The starting design is a 65-residue minibinder that lays a strand, a loop and a helix against the zinc-finger of transposase IS204/IS1001/IS1096/IS1165 from Bacillales.

Starting design: QYAYFDPYKREFYLNYEYKNSEHIELVEEMRDIIFILLAMSYRNGDEELYELAEELAKEIAELVQ

Target: MHTQFVDLDPHLIILSHTEATDGLTYIITVDSKSAGCPKCGQVSHKRHSAYMRIIDDLPIQGKPVHLYLKTRKWLCANAFCEFKVFTERFEWLRPHRHRTARLDDALRTIAFSTNCIEAAQVTRILGMPVSHDTLLRLIHTTETPAAHSPFCRY

Structure prediction before any mutation:
């Protein structure tokens, strides 16, 4: 069950997990002792605050996966940096996104491979259901050249 | 109010900041418990778990100010 998260981030710690009718829920954290400022690059060891984000990930055994990620804001160690406080960044999670990068990539691949009606059905069957409107928005925000398929491509 | 959920960002916040990091590791562990309670409260619609999480957040905030 937990081997899928080693591929996501080997430093993830599972605080708790449960199963419900809407899928699997994992409350997780990353045990970071420091973080690099995204503006100036200076490493900080001073935690500012903690918060939790709800993020969707790839399904496990056909069941949707919801990550409740406890993470941190840090105080920038560079007194001259315009970023006084910054959020920890992860390679597997884009800022302000509600899905892991690997889920976004899978959804984008499905959306570009067929029409949005069929793509939405595939996501439902696989356990990562999204509407065709969501797939259209995902394509609309992608910086690739226009392609074909009038249902899932802009 | 010591805990807040932003439905647009899908994020839970504790409405206090670290002011003294002398006990930072203990504070982090206690915050893990608070976030577990918030997650379970949100998923199950359990107001008693939310109230418990709020009380714990208040006690932590008072200890670390």
């Amino acid at each position: 069950m937990h081997t899928q998260f080693v591929d996501l981030d080997p430093h993830l710690i599972i605080l708790s997990h449960t199963e419900a009718t809407d899928g699997l829920t994992y409350i997780i954290t990353v045990d970071s002792k420091s973080a690099g400022c995204p503006k100036c690059g200076q490493v900080s060891h001073k935690r500012h605050s903690a918060y939790m984000r709800i993020i969707d990930d790839l399904p496990i055994q056909g069941k949707p996966v919801h990550l409740y990620l406890k993470t941190r804001k840090w105080l920038c160690a560079n007194a001259f940096c315009e970023f006084k406080v910054f959020t920890e960044r992860f390679e597997w999670l884009r800022p302000h996104r509600h899905r892991t990068a690997r889920l976004d990539d899978a959804l984008r691949t499905i959306a570009f491979s067929t029409n949005c009606i069929e793509a939405a059905q595939v996501t439902r069957i696989l356990g990562m259901p999204v509407s065709h409107d969501t797939l259209l928005r995902l394509i609309h925000t992608t910086e690739t050249p226009a392609a074909h398929s009038p249902f899932c491509r802009y | 109010q010591y805990a807040y959920f932003d439905p647009y960002k899908r994020e839970f916040y504790l409405n206090y900041e670290y002011k003294n990091s002398e006990h930072i590791e203990l504070v982090e562990e206690m915050r893990d418990i608070i976030f577990i309670l918030l997650a379970m409260s949100y998923r199950n619609g359990d107001e008693e778990l939310y109230e418990l999480a709020e009380e714990l957040a208040k006690e932590i905030a008072e200890l670390v100010q």

The binder's second strand pairs with a target strand, its Arg10 and Phe12 making backbone hydrogen bonds to target Ile54 and Met52. In the following loop, binder Tyr18 lies along target Arg47, His48 and Ser49. The binder's first helix crosses the target's strands, presenting Glu28 and Asp32 to basic side chains, Phe35, Ile36 and Ala39 to a largely nonpolar surface, and Arg43 to target Asp22. All structures and changes in binding here are predictions, not measurements. Substitutions are always in the binder and are made on the template, the best design so far.

Arg10Lys/Ile36Val/Arg43Lys has much lower predicted affinity than the starting design. Lys10 keeps the strand pairing but loses the salt bridge to target Asp56, and the smaller Val36 retains target Ile27 but not Leu15 or Ser16. Lys43 still pairs with target Asp22 while leaving Tyr68. These small losses may add up, but their shares cannot be separated.

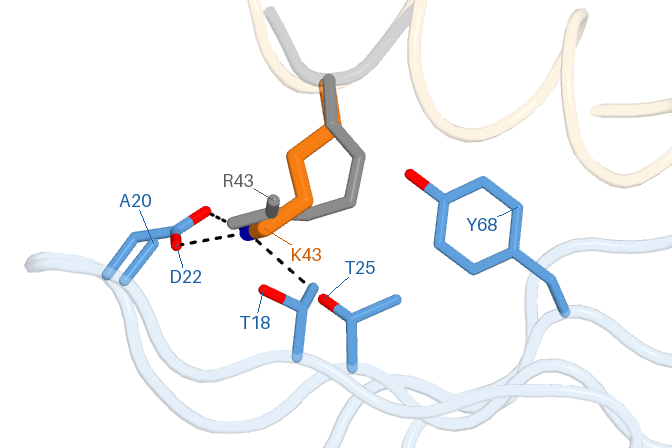
Arg43Lys, with the old side chain in gray, the new one in orange, and target Thr18, Ala20, Asp22, Thr25 and Tyr68 in blue. In every panel, a dashed line is a polar contact in that particular model; a bond that most other predictions lack is treated as absent in the text.

Arg10Lys/Tyr18Arg/Asp32Pro/Arg43Phe is expected to reduce affinity greatly. The mutant cannot be placed reliably on the target, so its contacts are unknown. Plausible causes include a proline that disturbs the helix and removes the charge partner of target Lys70, and the loss of the binder's Tyr18 ring.

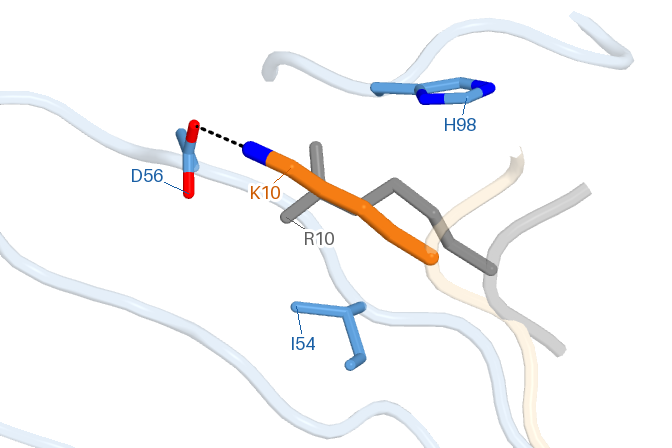
Arg10Lys beside target Ile54, Asp56 and His98.

With Met40Leu, predicted binding is essentially unchanged. Met40, on the binder helix, has no persistent target contact in the template, and leucine only grazes target Thr18. Exchanging similar nonpolar side chains at the rim seems to matter little, and methionine stays.

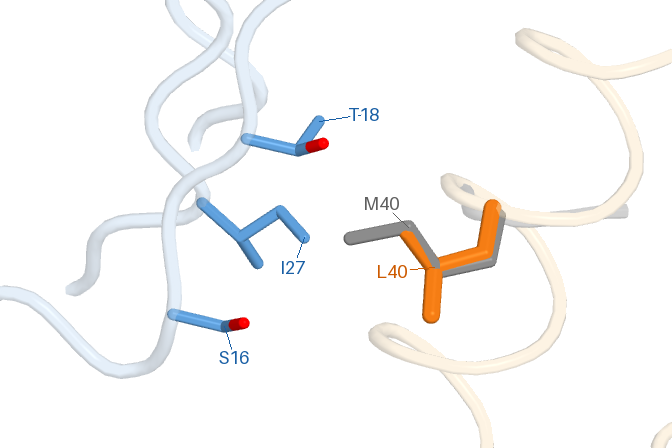
Met40Leu near target Ser16, Thr18 and Ile27.

Arg43Ser improves predicted binding and becomes the template. Serine gives up the salt bridge to target Asp22, keeps a hydrogen bond to target Thr25, and hydrogen-bonds to target Tyr68, which the arginine had rested against. A short hydroxyl side chain may make these bonds with less loss of freedom than a long, flexible one.

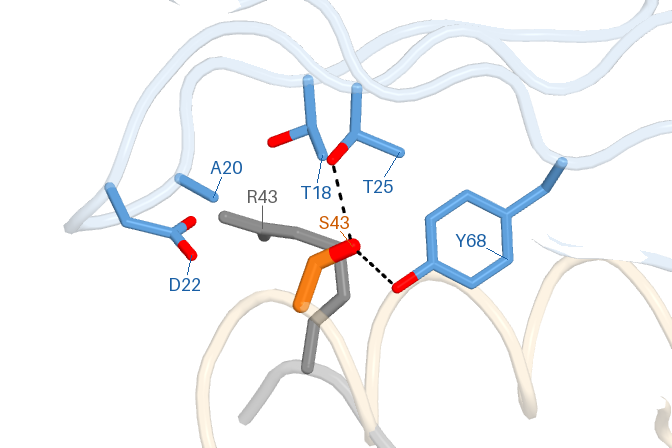
Arg43Ser among target Thr18, Ala20, Asp22, Thr25 and Tyr68.

For Ile36Val/Ala39Ile/Ser43Met, predicted affinity is far lower, and no dependable arrangement of the complex emerges. In the template, binder Ala39 fits against target Ile27, Met52 and Tyr68, where a branched isoleucine may lack room. Methionine also removes the hydroxyl at binder position 43, so crowding is only one possible cause.

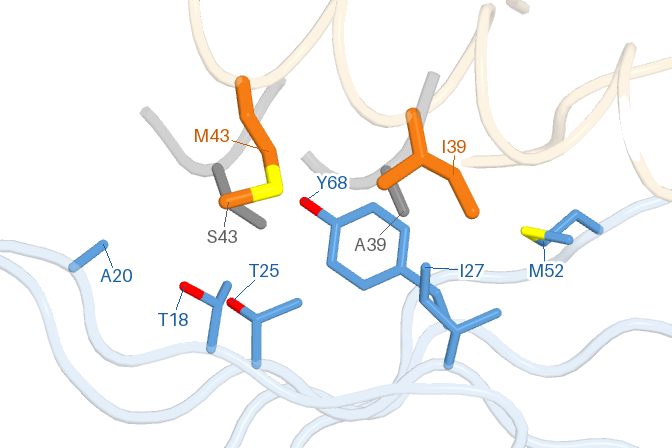
Ala39Ile and Ser43Met with target Thr18, Ala20, Thr25, Ile27, Met52 and Tyr68.

Phe12Gln sharply reduces predicted binding and leaves the binder's placement uncertain. Phe12 pairs its backbone with target Met52 and sets its ring among target Met52, Ile54 and Tyr68. Glutamine could offer the same backbone bond, so the loss probably comes from putting a polar amide where a hydrophobic ring fits.

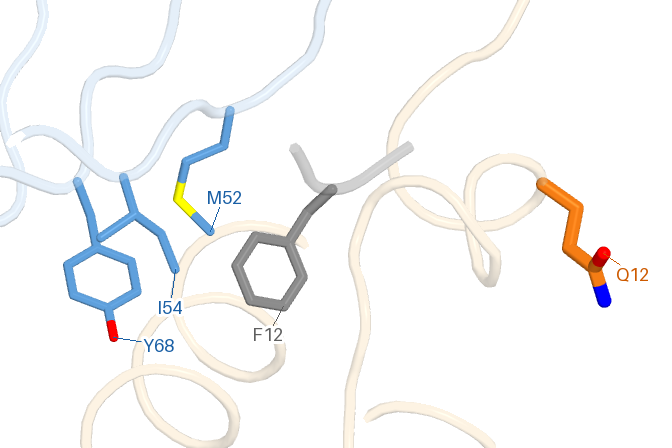
Phe12Gln, overlaid on the template's pose, with target Met52, Ile54 and Tyr68.

Ser21Tyr leaves predicted affinity about where it was. The loop serine has no lasting partner, whereas tyrosine leans on target Lys46 and hydrogen-bonds to the backbone of target Arg47. The added contacts bring no evident benefit, and the substitution is not kept.

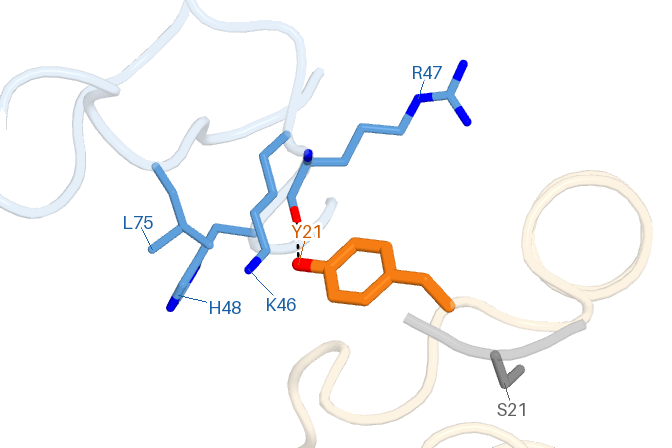
Ser21Tyr near target Lys46, Arg47, His48 and Leu75, with the old binder overlaid on the new pose.

Lys19Asp/Ile36Val/Ser43Arg is expected to enhance affinity and is carried forward as the template. Asp19 lightly contacts target His48, where lysine had no stable contact, and its negative charge may suit the nearby target Lys46 and Arg47. Val36 reaches target Ile27 as well as Leu15 and Ser16, and the restored Arg43 regains its salt bridge to target Asp22. Serine was favored over arginine on its own, and Val36 has also appeared in a poor combination, so no single substitution can be credited.

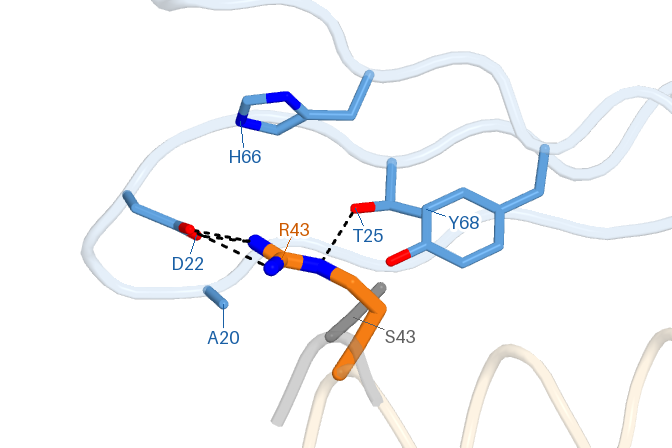
Ser43Arg among target Ala20, Asp22, Thr25, His66 and Tyr68.

With Lys9Arg/Asn15Pro/Arg31Ile/Tyr42His, predicted affinity is higher, and all four substitutions enter the template. Arg9 hydrogen-bonds to target His96, replacing a backbone hydrogen bond to target His98. Pro15, like the asparagine, has no regular target contact, while Ile31 brushes target Ala50 and removes a positive charge near a basic surface. His42 gives up the tyrosine's contact with target Ile54 but stays against target Tyr68 and adds a hydrogen bond to it. Any of these could contribute.

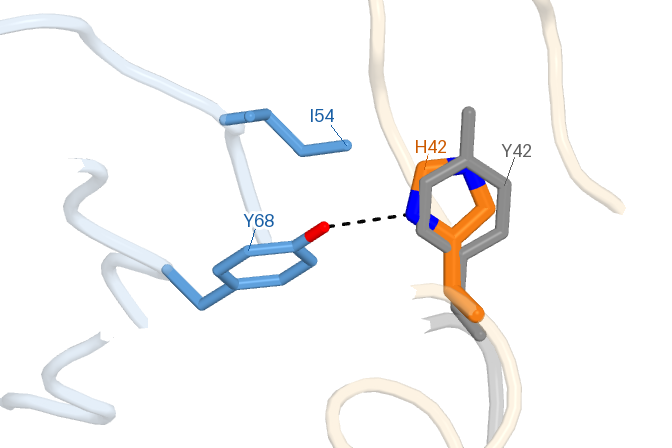
Tyr42His beside target Ile54 and Tyr68.

Glu17Gln/Asn20Glu/Glu28Trp/Val36Ser greatly reduces predicted binding. Binder Glu28 forms salt bridges with target Arg47, Lys70 and Arg72, which tryptophan cannot replace by lying against target Arg47, Ser49 and Ala50. Ser36 trades packing with target Ser16 and Ile27 for a hydrogen bond to Lys70. Binder Gln17 leaves target His48, and Glu20 forms a salt bridge with target Lys46. The binder shifts and loses its backbone pairing with target Ile54, possibly because the helix has lost both charged and nonpolar anchors.

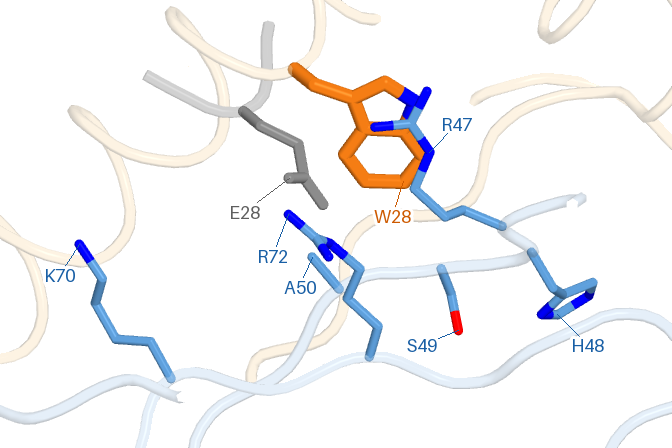
Glu28Trp with target Arg47, His48, Ser49, Ala50, Lys70 and Arg72.

Arg10Tyr/Tyr13Leu/Asp32Ala makes little difference to predicted affinity and is not adopted. The binder does move: Tyr10 pairs with the backbone of target Met52 instead of Ile54, taking the place of binder Phe12, and position 13 goes from target Tyr51 to His48. Ala32 loses the salt bridge to target Lys70. New hydrogen bonds from binder Gln1 to target His48 and binder Glu11 to target Ser49 may compensate.

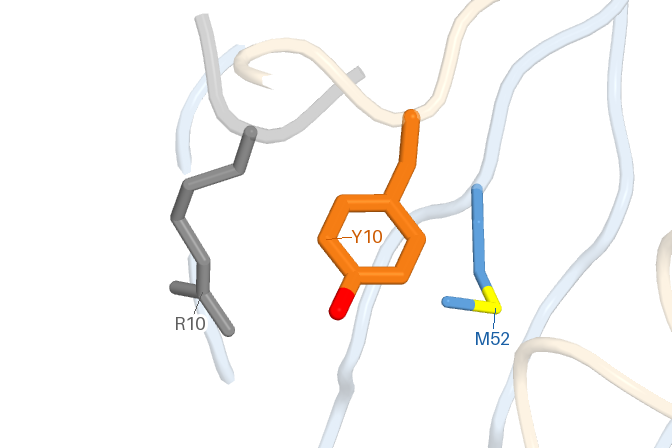
Arg10Tyr beside target Met52, with the old binder overlaid on the new pose.

For Arg10Leu alone, predicted binding is about the same, and the template stands. Leucine loses the backbone bond to target Ile54 and the salt bridge to target Asp56, and only skims target Ala50, Tyr51 and Met52. The binder shifts, again gaining hydrogen bonds to target His48 and Ser49, which suggests that an alternative placement can offset the loss.

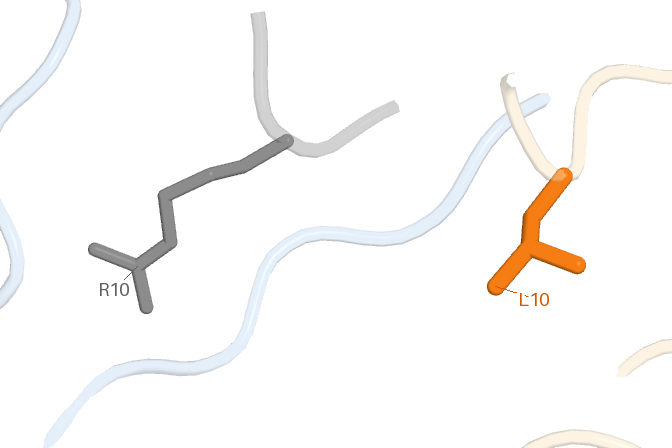
Arg10Leu, with the old binder overlaid on the new pose and no target residue near enough to show.

Arg10Leu/Tyr18Arg/Glu28Pro gives much lower predicted affinity. In the shifted complex, Arg18 loses the tyrosine's hold on target Arg47, His48 and Ser49. Pro28 loses the glutamate's salt bridges, keeps just a glancing contact with target Lys70, and may distort the helix. Since Arg10Leu alone is tolerated, one or both of the other substitutions are the likely cause.

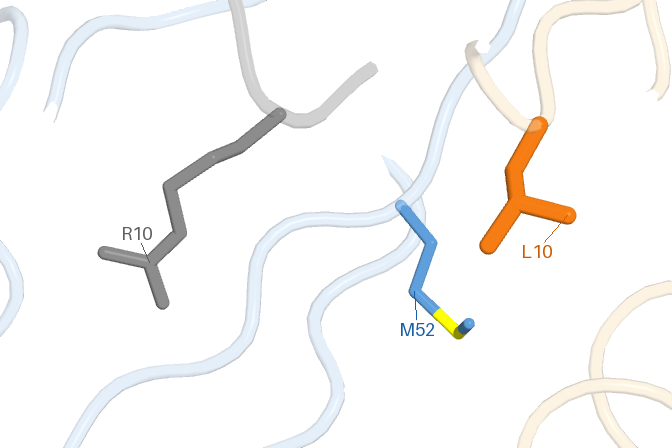
Arg10Leu near target Met52, with the old binder overlaid on the new pose.

Arg10Met/Tyr16Phe/Asn20Phe/His42Phe is expected to reduce affinity. Met10 preserves the strand pairing without the salt bridge to target Asp56, and Phe16 remains as peripheral as the tyrosine. Phe20 loses the hydrogen bond to target Lys46, and Phe42 loses the one to target Tyr68 while gaining contact with target Ile54. Taken together, the extra nonpolar surface apparently fails to repay the lost polar interactions.

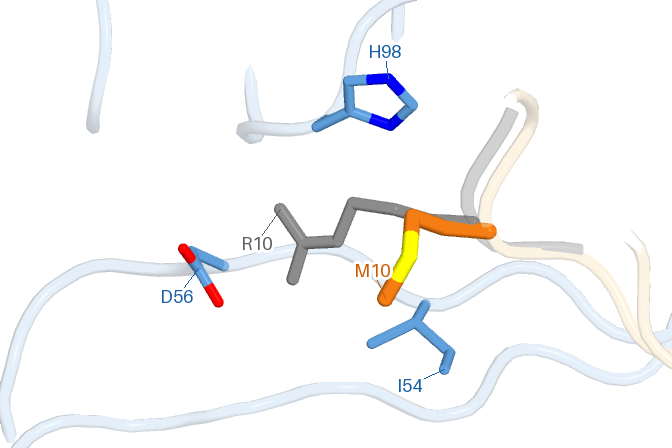
Arg10Met beside target Ile54, Asp56 and His98.

With Glu11Asn/Asp32Tyr/Phe35Leu, predicted binding is strongly reduced. Asn11 loses the salt bridge to target Arg53. Tyr32 loses the one to target Lys70, though it lies against that residue and hydrogen-bonds to the backbone of target Thr71. Leu35 holds target Tyr51 and Met52 but no longer spans to Ala50 and Lys70. Binder Val36 and Ala39 also lose contacts, suggesting a less well seated helix.

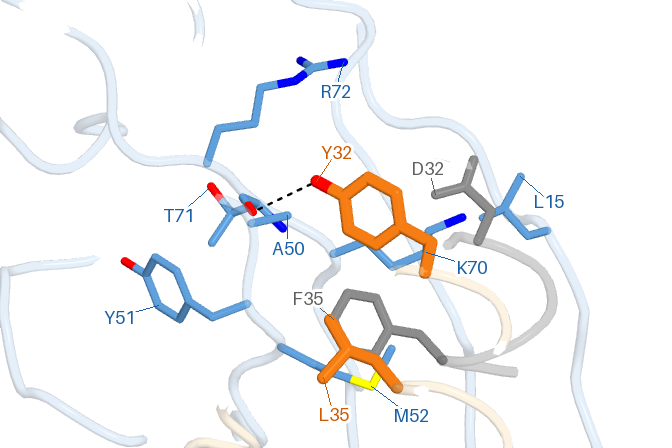
Phe35Leu and Asp32Tyr with target Leu15, Ala50, Tyr51, Met52, Lys70, Thr71 and Arg72.

Arg10Gly has no clear effect on predicted affinity and is not retained. As with leucine, the binder shifts, loses its original strand pairing and makes only faint contact from this position with target Ala50, Tyr51 and Met52. Binder Gln1 gains hydrogen bonds to target His48. The arginine side chain thus seems to matter more for placement than for predicted strength.

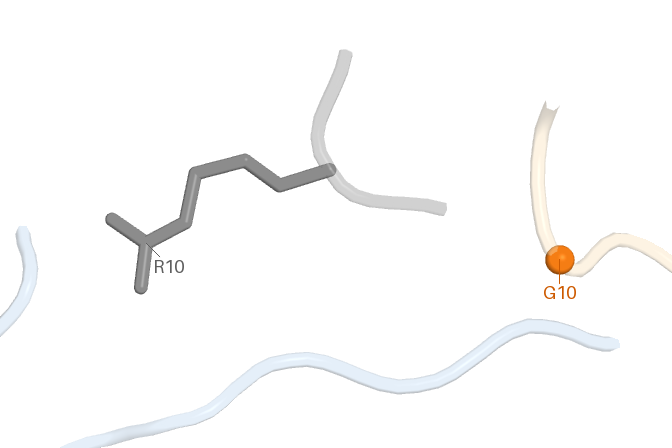
Arg10Gly, with the old binder overlaid on the new pose and no target residue within drawing range.

After Glu11Met, predicted binding is roughly unchanged, so the template keeps glutamate. Methionine stays against target Tyr51 but loses the salt bridge to target Arg53, and binder Tyr13 loses its contact with that same Tyr51. The salt bridge appears dispensable, as ion pairs exposed to water often are.

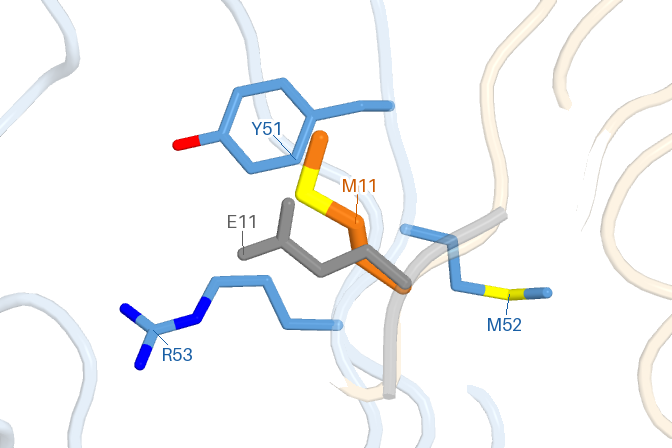
Glu11Met beside target Tyr51, Met52 and Arg53.

The best design overall is the starting design with Lys9Arg/Asn15Pro/Lys19Asp/Arg31Ile/Ile36Val/Tyr42His, position 43 having returned to arginine. Its predicted affinity is much higher than at the start, and its interface is modelled with confidence.

Final design: QYAYFDPYRREFYLPYEYDNSEHIELVEEMIDIIFVLLAMSHRNGDEELYELAEELAKEIAELVQ

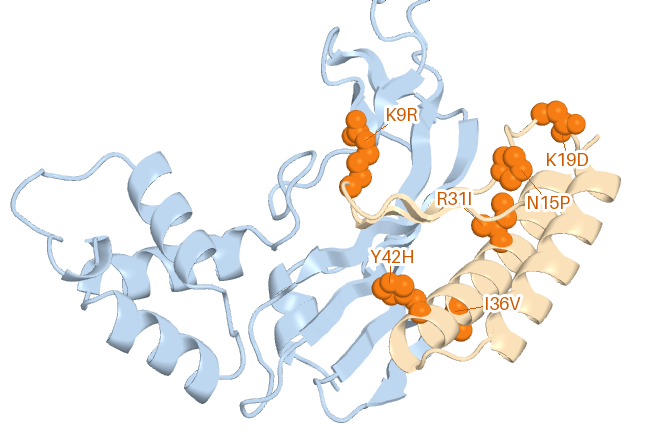
The final complex, with the target in pale blue, the binder in pale orange and side chains that differ from the start as orange spheres.

Against this target, the predictions favor a binder that pairs a strand with target Met52 and Ile54 and covers the neighboring hydrophobic surface. The clearest preference is for a hydrophobic ring at binder position 12, where glutamine alone causes a large predicted loss. Evidence from combined substitutions is less direct, but supports keeping the binder's broad Phe35 and small Ala39 over target Met52, a branched nonpolar residue at binder position 36 near target Ile27, and binder Tyr18 along target Arg47 to Ser49. The basic patch of target Arg47, Lys70 and Arg72 appears to want an acid at binder position 28. Binder Asp32 complements it, although alanine is tolerated there in one shifted complex.

At the rim, the predictions favor designs with hydrogen-bonding side chains near target Thr25 and Tyr68, namely histidine at binder position 42 and serine or arginine at 43, and without positive charges at binder positions 19 and 31. Of these changes, only the serine is tested alone. Binder positions 10, 11, 21 and 40 tolerate the single substitutions tried, though changing position 10 can move the binder. The changes to avoid are a polar replacement for binder Phe12 and, judging from combinations, prolines within the interface helix, bulky residues at binder positions 28, 32 and 39, and the removal of several polar contacts at once.